Q: The target is a Streptomyces aminoglycoside phosphotransferase: MLSVRLEWLAVEVLDELPSDEARAAVQGLLVDVARRPEWWPQPGGEEVAEVFGALCWVSIVAYLDGVEVRDVGWAG

The starting minibinder is: SHSSKYKKYPGAALFTIPSGNKVLVEYEALEVDPSKKRREIVQKIYAPSKEVALEFVKSKEFREYKEELRKKFGELTKMQAYVVIRQ

In silico complex, binder last:
Amino acid sequence: MLSVRLEWLAVEVLDELPSDEARAAVQGLLVDVARRPEWWPQPGGEEVAEVFGALCWVSIVAYLDGVEVRDVGWAG
Amino acid sequence: SHSSKYKKYPGAALFTIPSGNKVLVEYEALEVDPSKKRREIVQKIYAPSKEVALEFVKSKEFREYKEELRKKFGELTKMQAYVVIRQ
Repeated sequence: MLSVRLEWLAVEVLDELPSDEARAAVQGLLVDVARRPEWWPQPGGEEVAEVFGALCWVSIVAYLDGVEVRDVGWAG
Repeated sequence: SHSSKYKKYPGAALFTIPSGNKVLVEYEALEVDPSKKRREIVQKIYAPSKEVALEFVKSKEFREYKEELRKKFGELTKMQAYVVIRQ
């Protein structure tokens, strides 16, 4: 996976998503983020980008060596 | 969905988006590390349809509301949100 880094709270959020479908959707979106550095905000941890899937979204901040997830959402 | 072991700070806000639809955000902020003013926020977003909900979550208003919550509960706060469809 990846240069995507999850804080321990973000990992706990993935475990608490309401279904395997929700987890797979969010995980798939995070894989897409890791593979598409053009989606990342400016490195430095200050700029936030939001990335939307069909039924989920994440908010990320970027560093030179990866991204950190700040928010996760599920609409399914 | 979170353990009752954390101190909780509830809140809510009602939004009217440009289409005229109303979206209610209810949240609980969980005090995970009180020494660092660090919270986890769980939000329920009540909207009349998935389309309205998705319009709202992409909006500047929701982005600004999340930043307001981060200022209130700490910049290290993480957030999760769940949409609830309600007519």

Where do they meet?

A: The binder's fourth strand pairs with the target's backbone at Arg70, Val72 and Trp74. On one side lies a target helix bearing Glu12, Val13 and Glu16; on the other, a sheet presenting Glu50, Phe52 and Trp57. All structures and effects on binding here are computed, so they are plausible guesses rather than measurements.

Q: What does Ala81Tyr do in the binder?

A: It is predicted to destabilize the complex greatly. Ala81, on the pairing strand, sits against target Trp57 and makes backbone hydrogen bonds to target Val72 and Trp74. The mutant has no reliable pose; tyrosine probably does not fit.

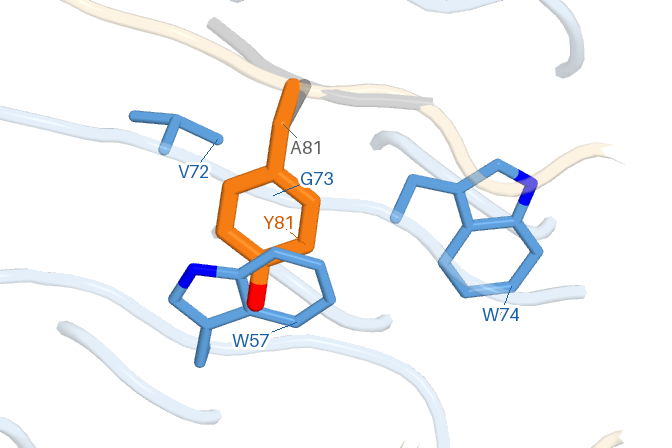
Ala81Tyr overlaid on the earlier pose, with the old side chain gray, the new one orange, and target Trp57, Val72 and Trp74 blue. In every panel, a dashed line is a polar contact in that particular model; only those that persist from model to model count as bonds in the text.

Q: And Arg70Lys/Val83Ser?

A: The calculation strongly disfavors it. Binder Arg70, in the second helix, forms a salt bridge with target Asp71, while Val83 pairs with target Trp74 and touches Ala75. The mutant cannot be placed confidently, and either change could be responsible.

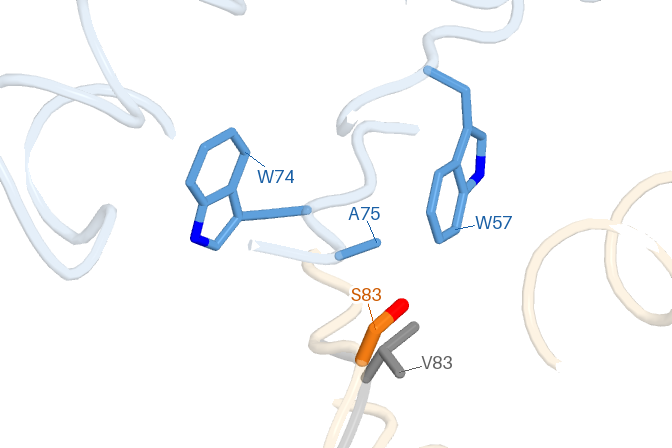
Val83Ser overlaid on the earlier pose, beside target Trp57, Trp74 and Ala75.

Q: What about Glu40Met/Arg70Gln?

A: The predicted effect is negative. Binder Glu40 lies near target Glu12 and Glu16, and binder Arg70 near target Arg70. Removing these like charges also sacrifices the bridge to target Asp71, but without a trustworthy pose the cause stays open.

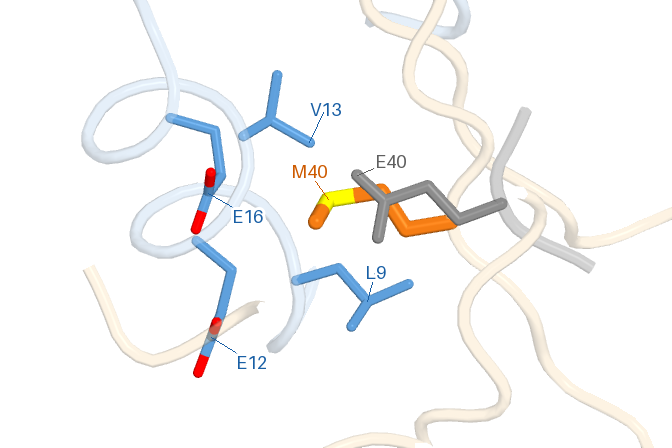
Glu40Met with target Leu9, Glu12, Val13 and Glu16.

Q: How does Lys78Glu/Ala81Met fare?

A: It is predicted to destabilize the complex severely, leaving no dependable pose. Binder Lys78 bridges to target Glu68, so reversing its charge may bring repulsion, while methionine may crowd the alanine's space. The start remains the running best.

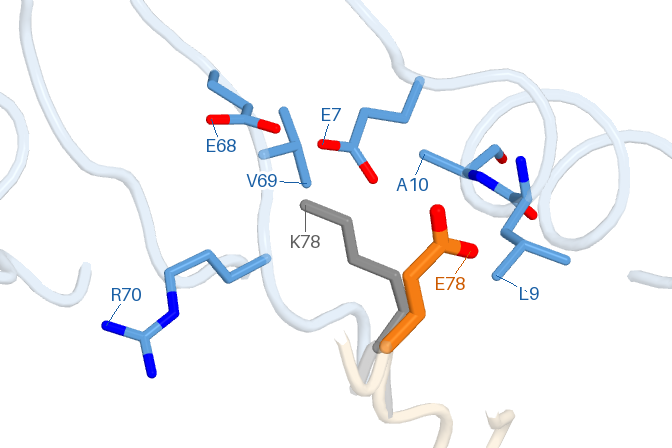
Lys78Glu overlaid on the earlier pose, near target Leu9, Glu68 and Arg70.

Q: What happens with Gln80Val?

A: It is predicted to stabilize the complex and becomes the running best. On the pairing strand, glutamine touches only target Val13; valine also reaches Glu16, Leu17 and Val72, and binder Val42 settles against target Glu16. A branched, nonpolar residue that likes strands probably suits this largely hydrophobic patch.

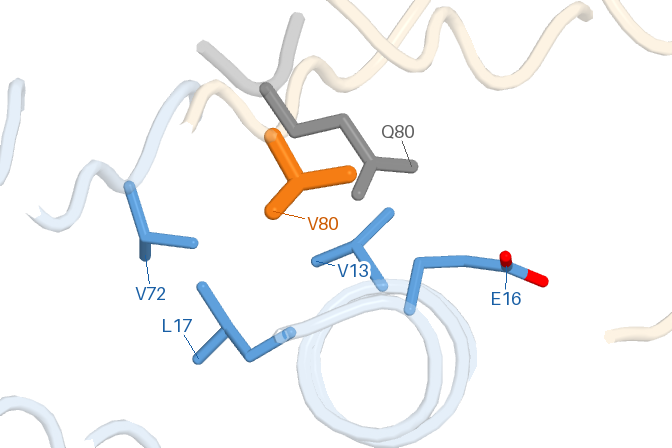
Gln80Val among target Val13, Glu16, Leu17 and Val72.

Q: And Arg39Phe/Lys50Leu?

A: The calculation favors it, and both changes carry forward. In the first helix, Lys50 touches target Gly76, whereas leucine rests on target Leu55 and Ala75. Neither residue at binder position 39 makes a lasting contact, though neighboring Arg38 regains target Trp8. Leucine's nonpolar packing is a plausible reason, but is not tested alone.

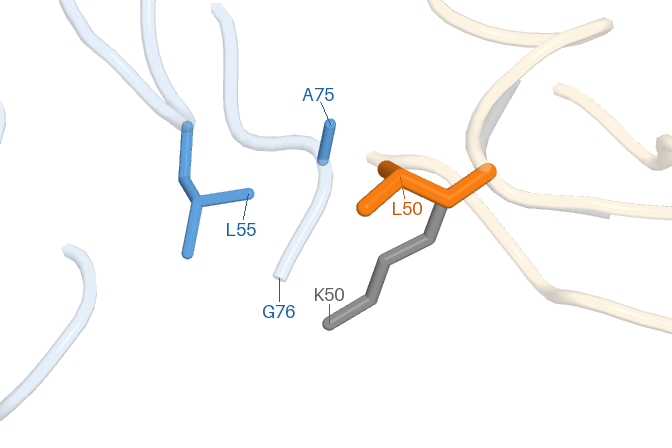
Lys50Leu with target Leu55, Ala75 and Gly76.

Q: What about Glu40Leu/Glu64Asn?

A: The predicted effect is positive, making this the running best. Leucine, on the third strand, lies against target Glu12 and Val13 and presumably relieves repulsion from that acidic helix. Binder Tyr6 gains a hydrogen bond to target Glu12, although binder Arg70 loses its salt bridge. Position 64 has no steady contact before or after, yet may contribute.

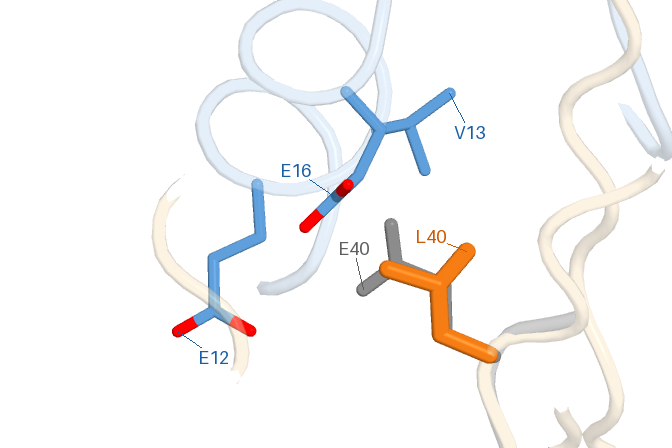
Glu40Leu with target Glu12, Val13 and Glu16.

Q: How does Ile45His/Lys58Val compare?

A: It is heavily disfavored by the calculation. Histidine loses isoleucine's contact with target Trp57, while valine keeps lysine's with target Phe52. Binder Leu50 also leaves its patch, so disrupted hydrophobic packing is a likely cause.

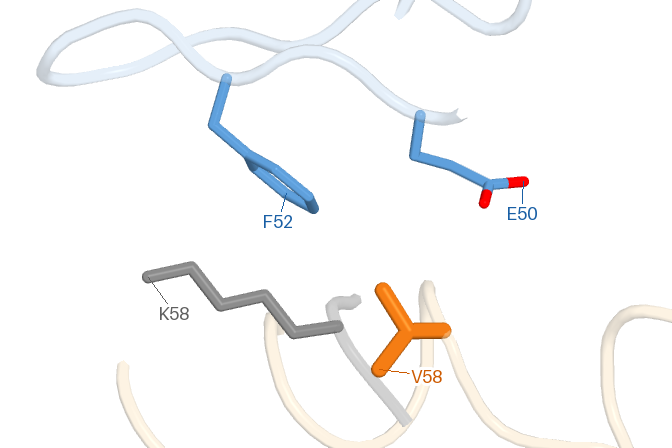
Lys58Val beside target Glu50 and Phe52.

Q: And Val57Met/Met79His?

A: The predicted effect is strongly negative. Histidine adds a hydrogen bond to target Asp71 but loses the backbone pairing with target Arg70. Binder position 57 still touches target Trp57, but binder Ile45 no longer does. Both losses may matter.

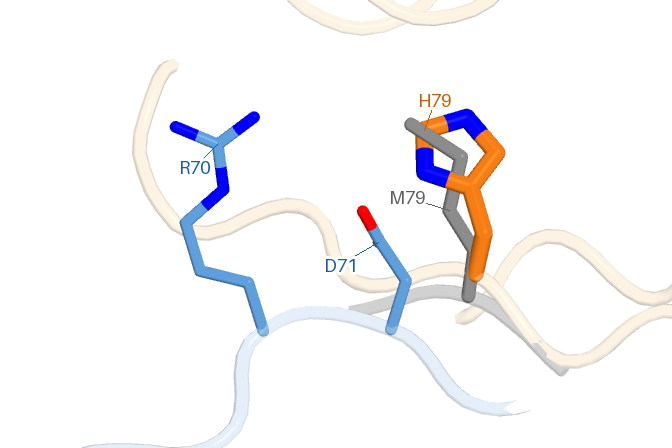
Met79His with target Arg70 and Asp71.

Q: What does Ser3His/Tyr82Val do?

A: The predicted effect is neutral, so neither change is kept. In the binder's opening loop, histidine turns a glancing contact with target Glu16 into a hydrogen bond. Valine keeps tyrosine's contact with target Pro18 but loses Trp74. Gain and loss may cancel.

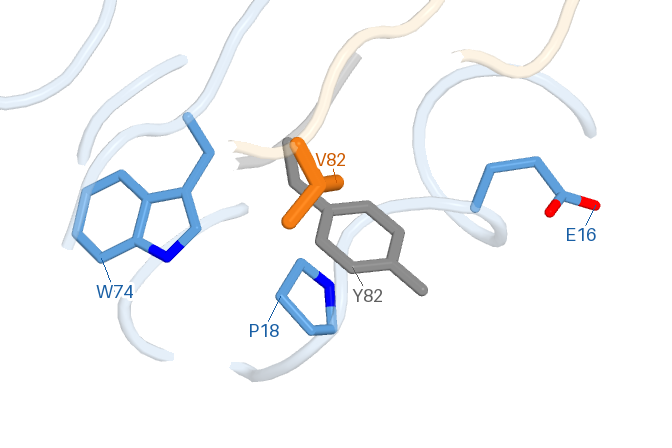
Tyr82Val with target Glu16, Pro18 and Trp74.

Q: What about Leu40Phe/Lys66Met?

A: This mutant is predicted to destabilize the complex. Phenylalanine covers more of the target helix, adding Leu9 and Glu16. Methionine, in the binder's second helix, still touches target Asp71 but gives up lysine's salt bridges to Glu50 and Asp71 and its hydrogen bond to Ser59. That loss may outweigh the extra packing.

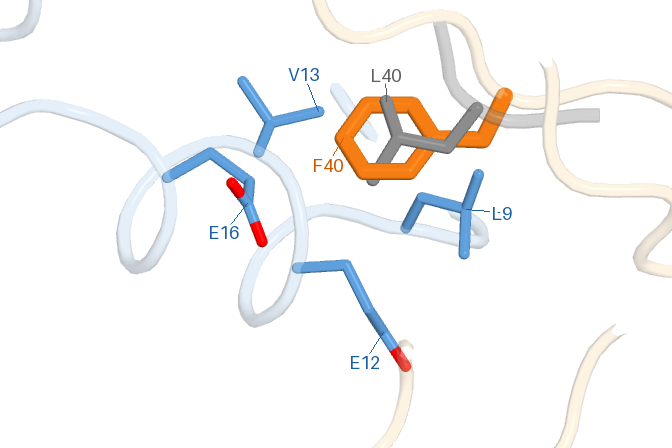
Leu40Phe with target Leu9, Glu12, Val13 and Glu16.

Q: And Lys66Arg/Lys78Val?

A: The calculation is about indifferent, and the running best stands. Arginine preserves the bridges to target Glu50 and Asp71. Valine drops lysine's bridges to target Glu7 and Glu68 and touches only Leu9, suggesting those charge pairs are dispensable here.

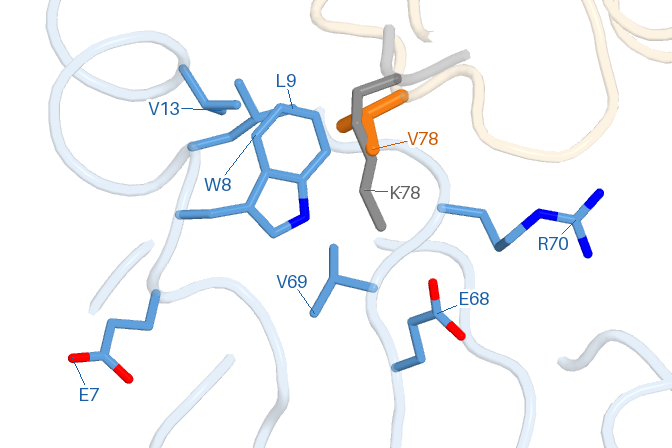
Lys78Val near target Glu7, Leu9, Glu68 and Arg70.

Q: How does Arg63Lys/Lys78Tyr fare?

A: It is disfavored by the calculation. Arg63, in the binder's second helix, bridges to target Glu50, which the shorter lysine only grazes. Tyrosine lies along target Leu9, Val69 and Arg70, trading Lys78's salt bridges for a hydrogen bond to Glu68. The two effects cannot be separated.

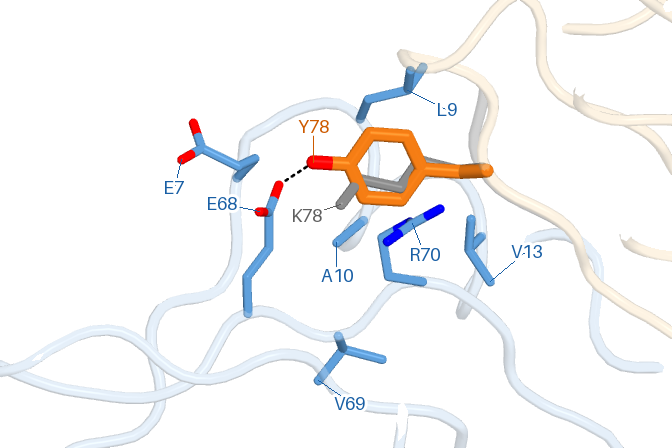
Lys78Tyr with target Leu9, Glu68, Val69 and Arg70.

Q: What about His2Lys?

A: Predicted stability is about unchanged, and the change is not kept. Histidine brushes target Asp15 and Glu16, and lysine only Glu16. This loop position is probably too peripheral for a positive charge to help.

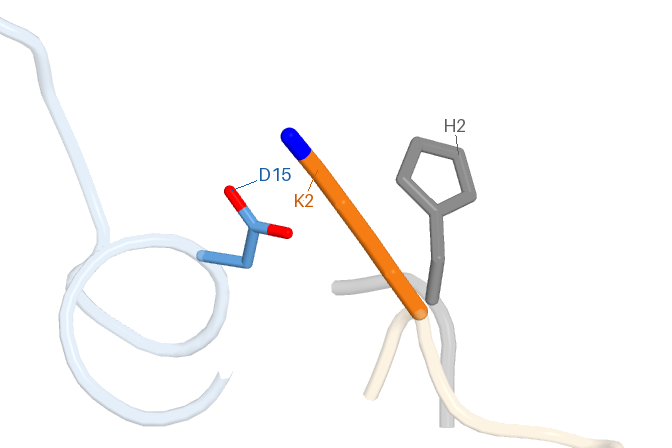
His2Lys near target Asp15.

Q: And Val32Lys?

A: It is neither favored nor disfavored, so valine stays. On the second strand, valine nestles against target Trp8 and Leu9, while lysine instead bridges to target Glu12, apparently an even trade.

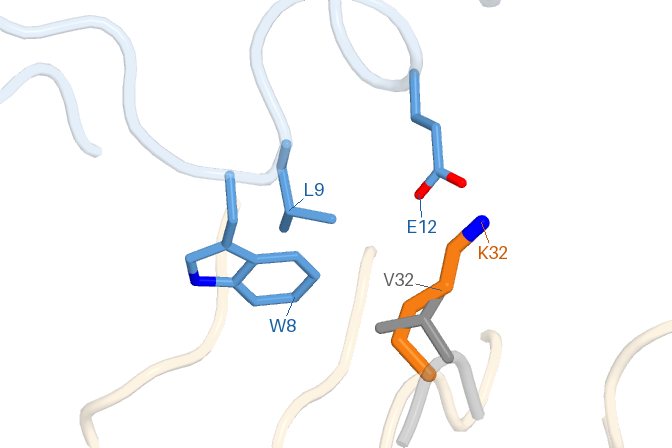
Val32Lys with target Trp8, Leu9 and Glu12.

Q: What does Thr77Tyr do?

A: The predicted effect is negative. Both residues, in the loop before the pairing strand, only skim target Arg70. Binder Leu40 loses target Val13 and binder Lys66 its packing against target Asp71, but neutral mutants show those losses too, so the contacts do not explain this.

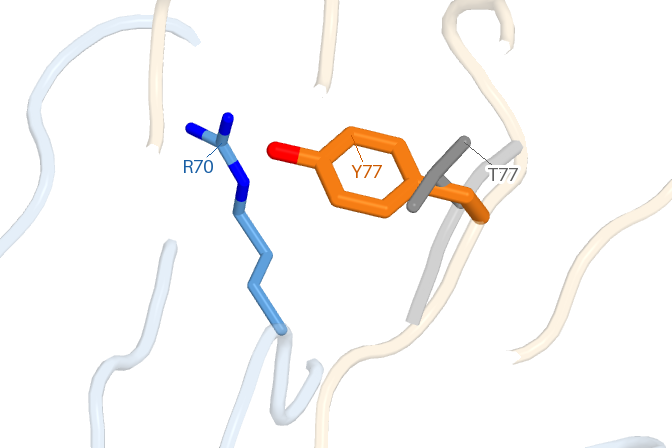
Thr77Tyr beside target Arg70.

Q: And Leu30Met/Val57Met?

A: It is predicted to destabilize the complex. Binder position 30 hardly reaches target Glu16 either way. Met57, in the first helix, keeps target Trp57 and adds Phe52, but binder Leu40, Lys66 and Lys78 each lose some packing. A longer side chain may nudge the binder out of place.

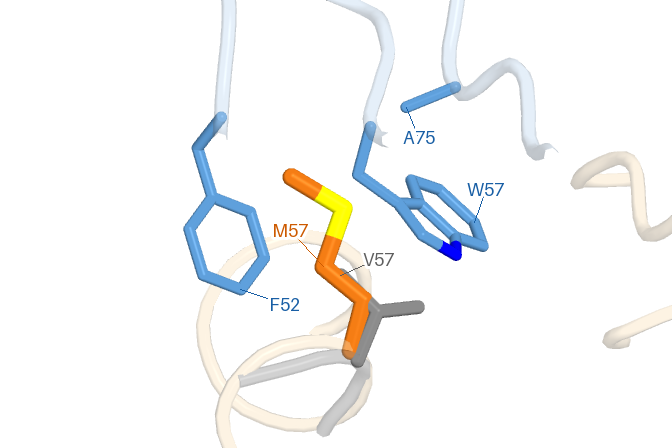
Val57Met with target Phe52, Trp57 and Ala75.

Q: Which design is best overall?

A: The one carrying Arg39Phe/Glu40Leu/Lys50Leu/Glu64Asn/Gln80Val, which has a confident modelled interface and is strongly favored over the start: SHSSKYKKYPGAALFTIPSGNKVLVEYEALEVDPSKKRFLIVQKIYAPSLEVALEFVKSKEFRNYKEELRKKFGELTKMVAYVVIRQ

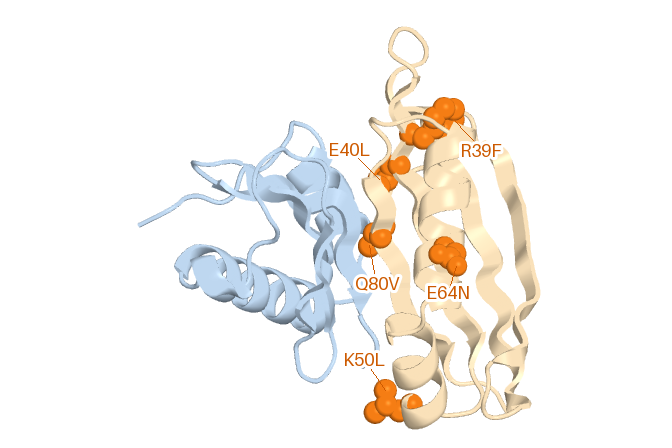
The whole complex, with the target pale blue, the binder pale orange and side chains that differ from the start as orange spheres.

Q: What does this target want from a binder?

A: The predictions favor a strand, binder residues 79 to 83, paired with the target's backbone from Arg70 to Trp74, with valine at 80 and a small residue at 81. Those two preferences rest on single changes; most others are inferred from pairs.

Around that strand, they favor moderately sized nonpolar binder residues: Leu40 against the acidic helix, Leu50 on target Leu55 and Ala75, and Ile45 and Val57 on target Trp57. They also favor lysine or arginine at binder position 66, facing target Glu50 and Asp71. Binder positions 2 and 32 tolerate lysine. The predictions disfavor tyrosine at 77, bulk at 81, and mutants that include methionine at 57 or 66, histidine at 45 or 79, or serine at 83.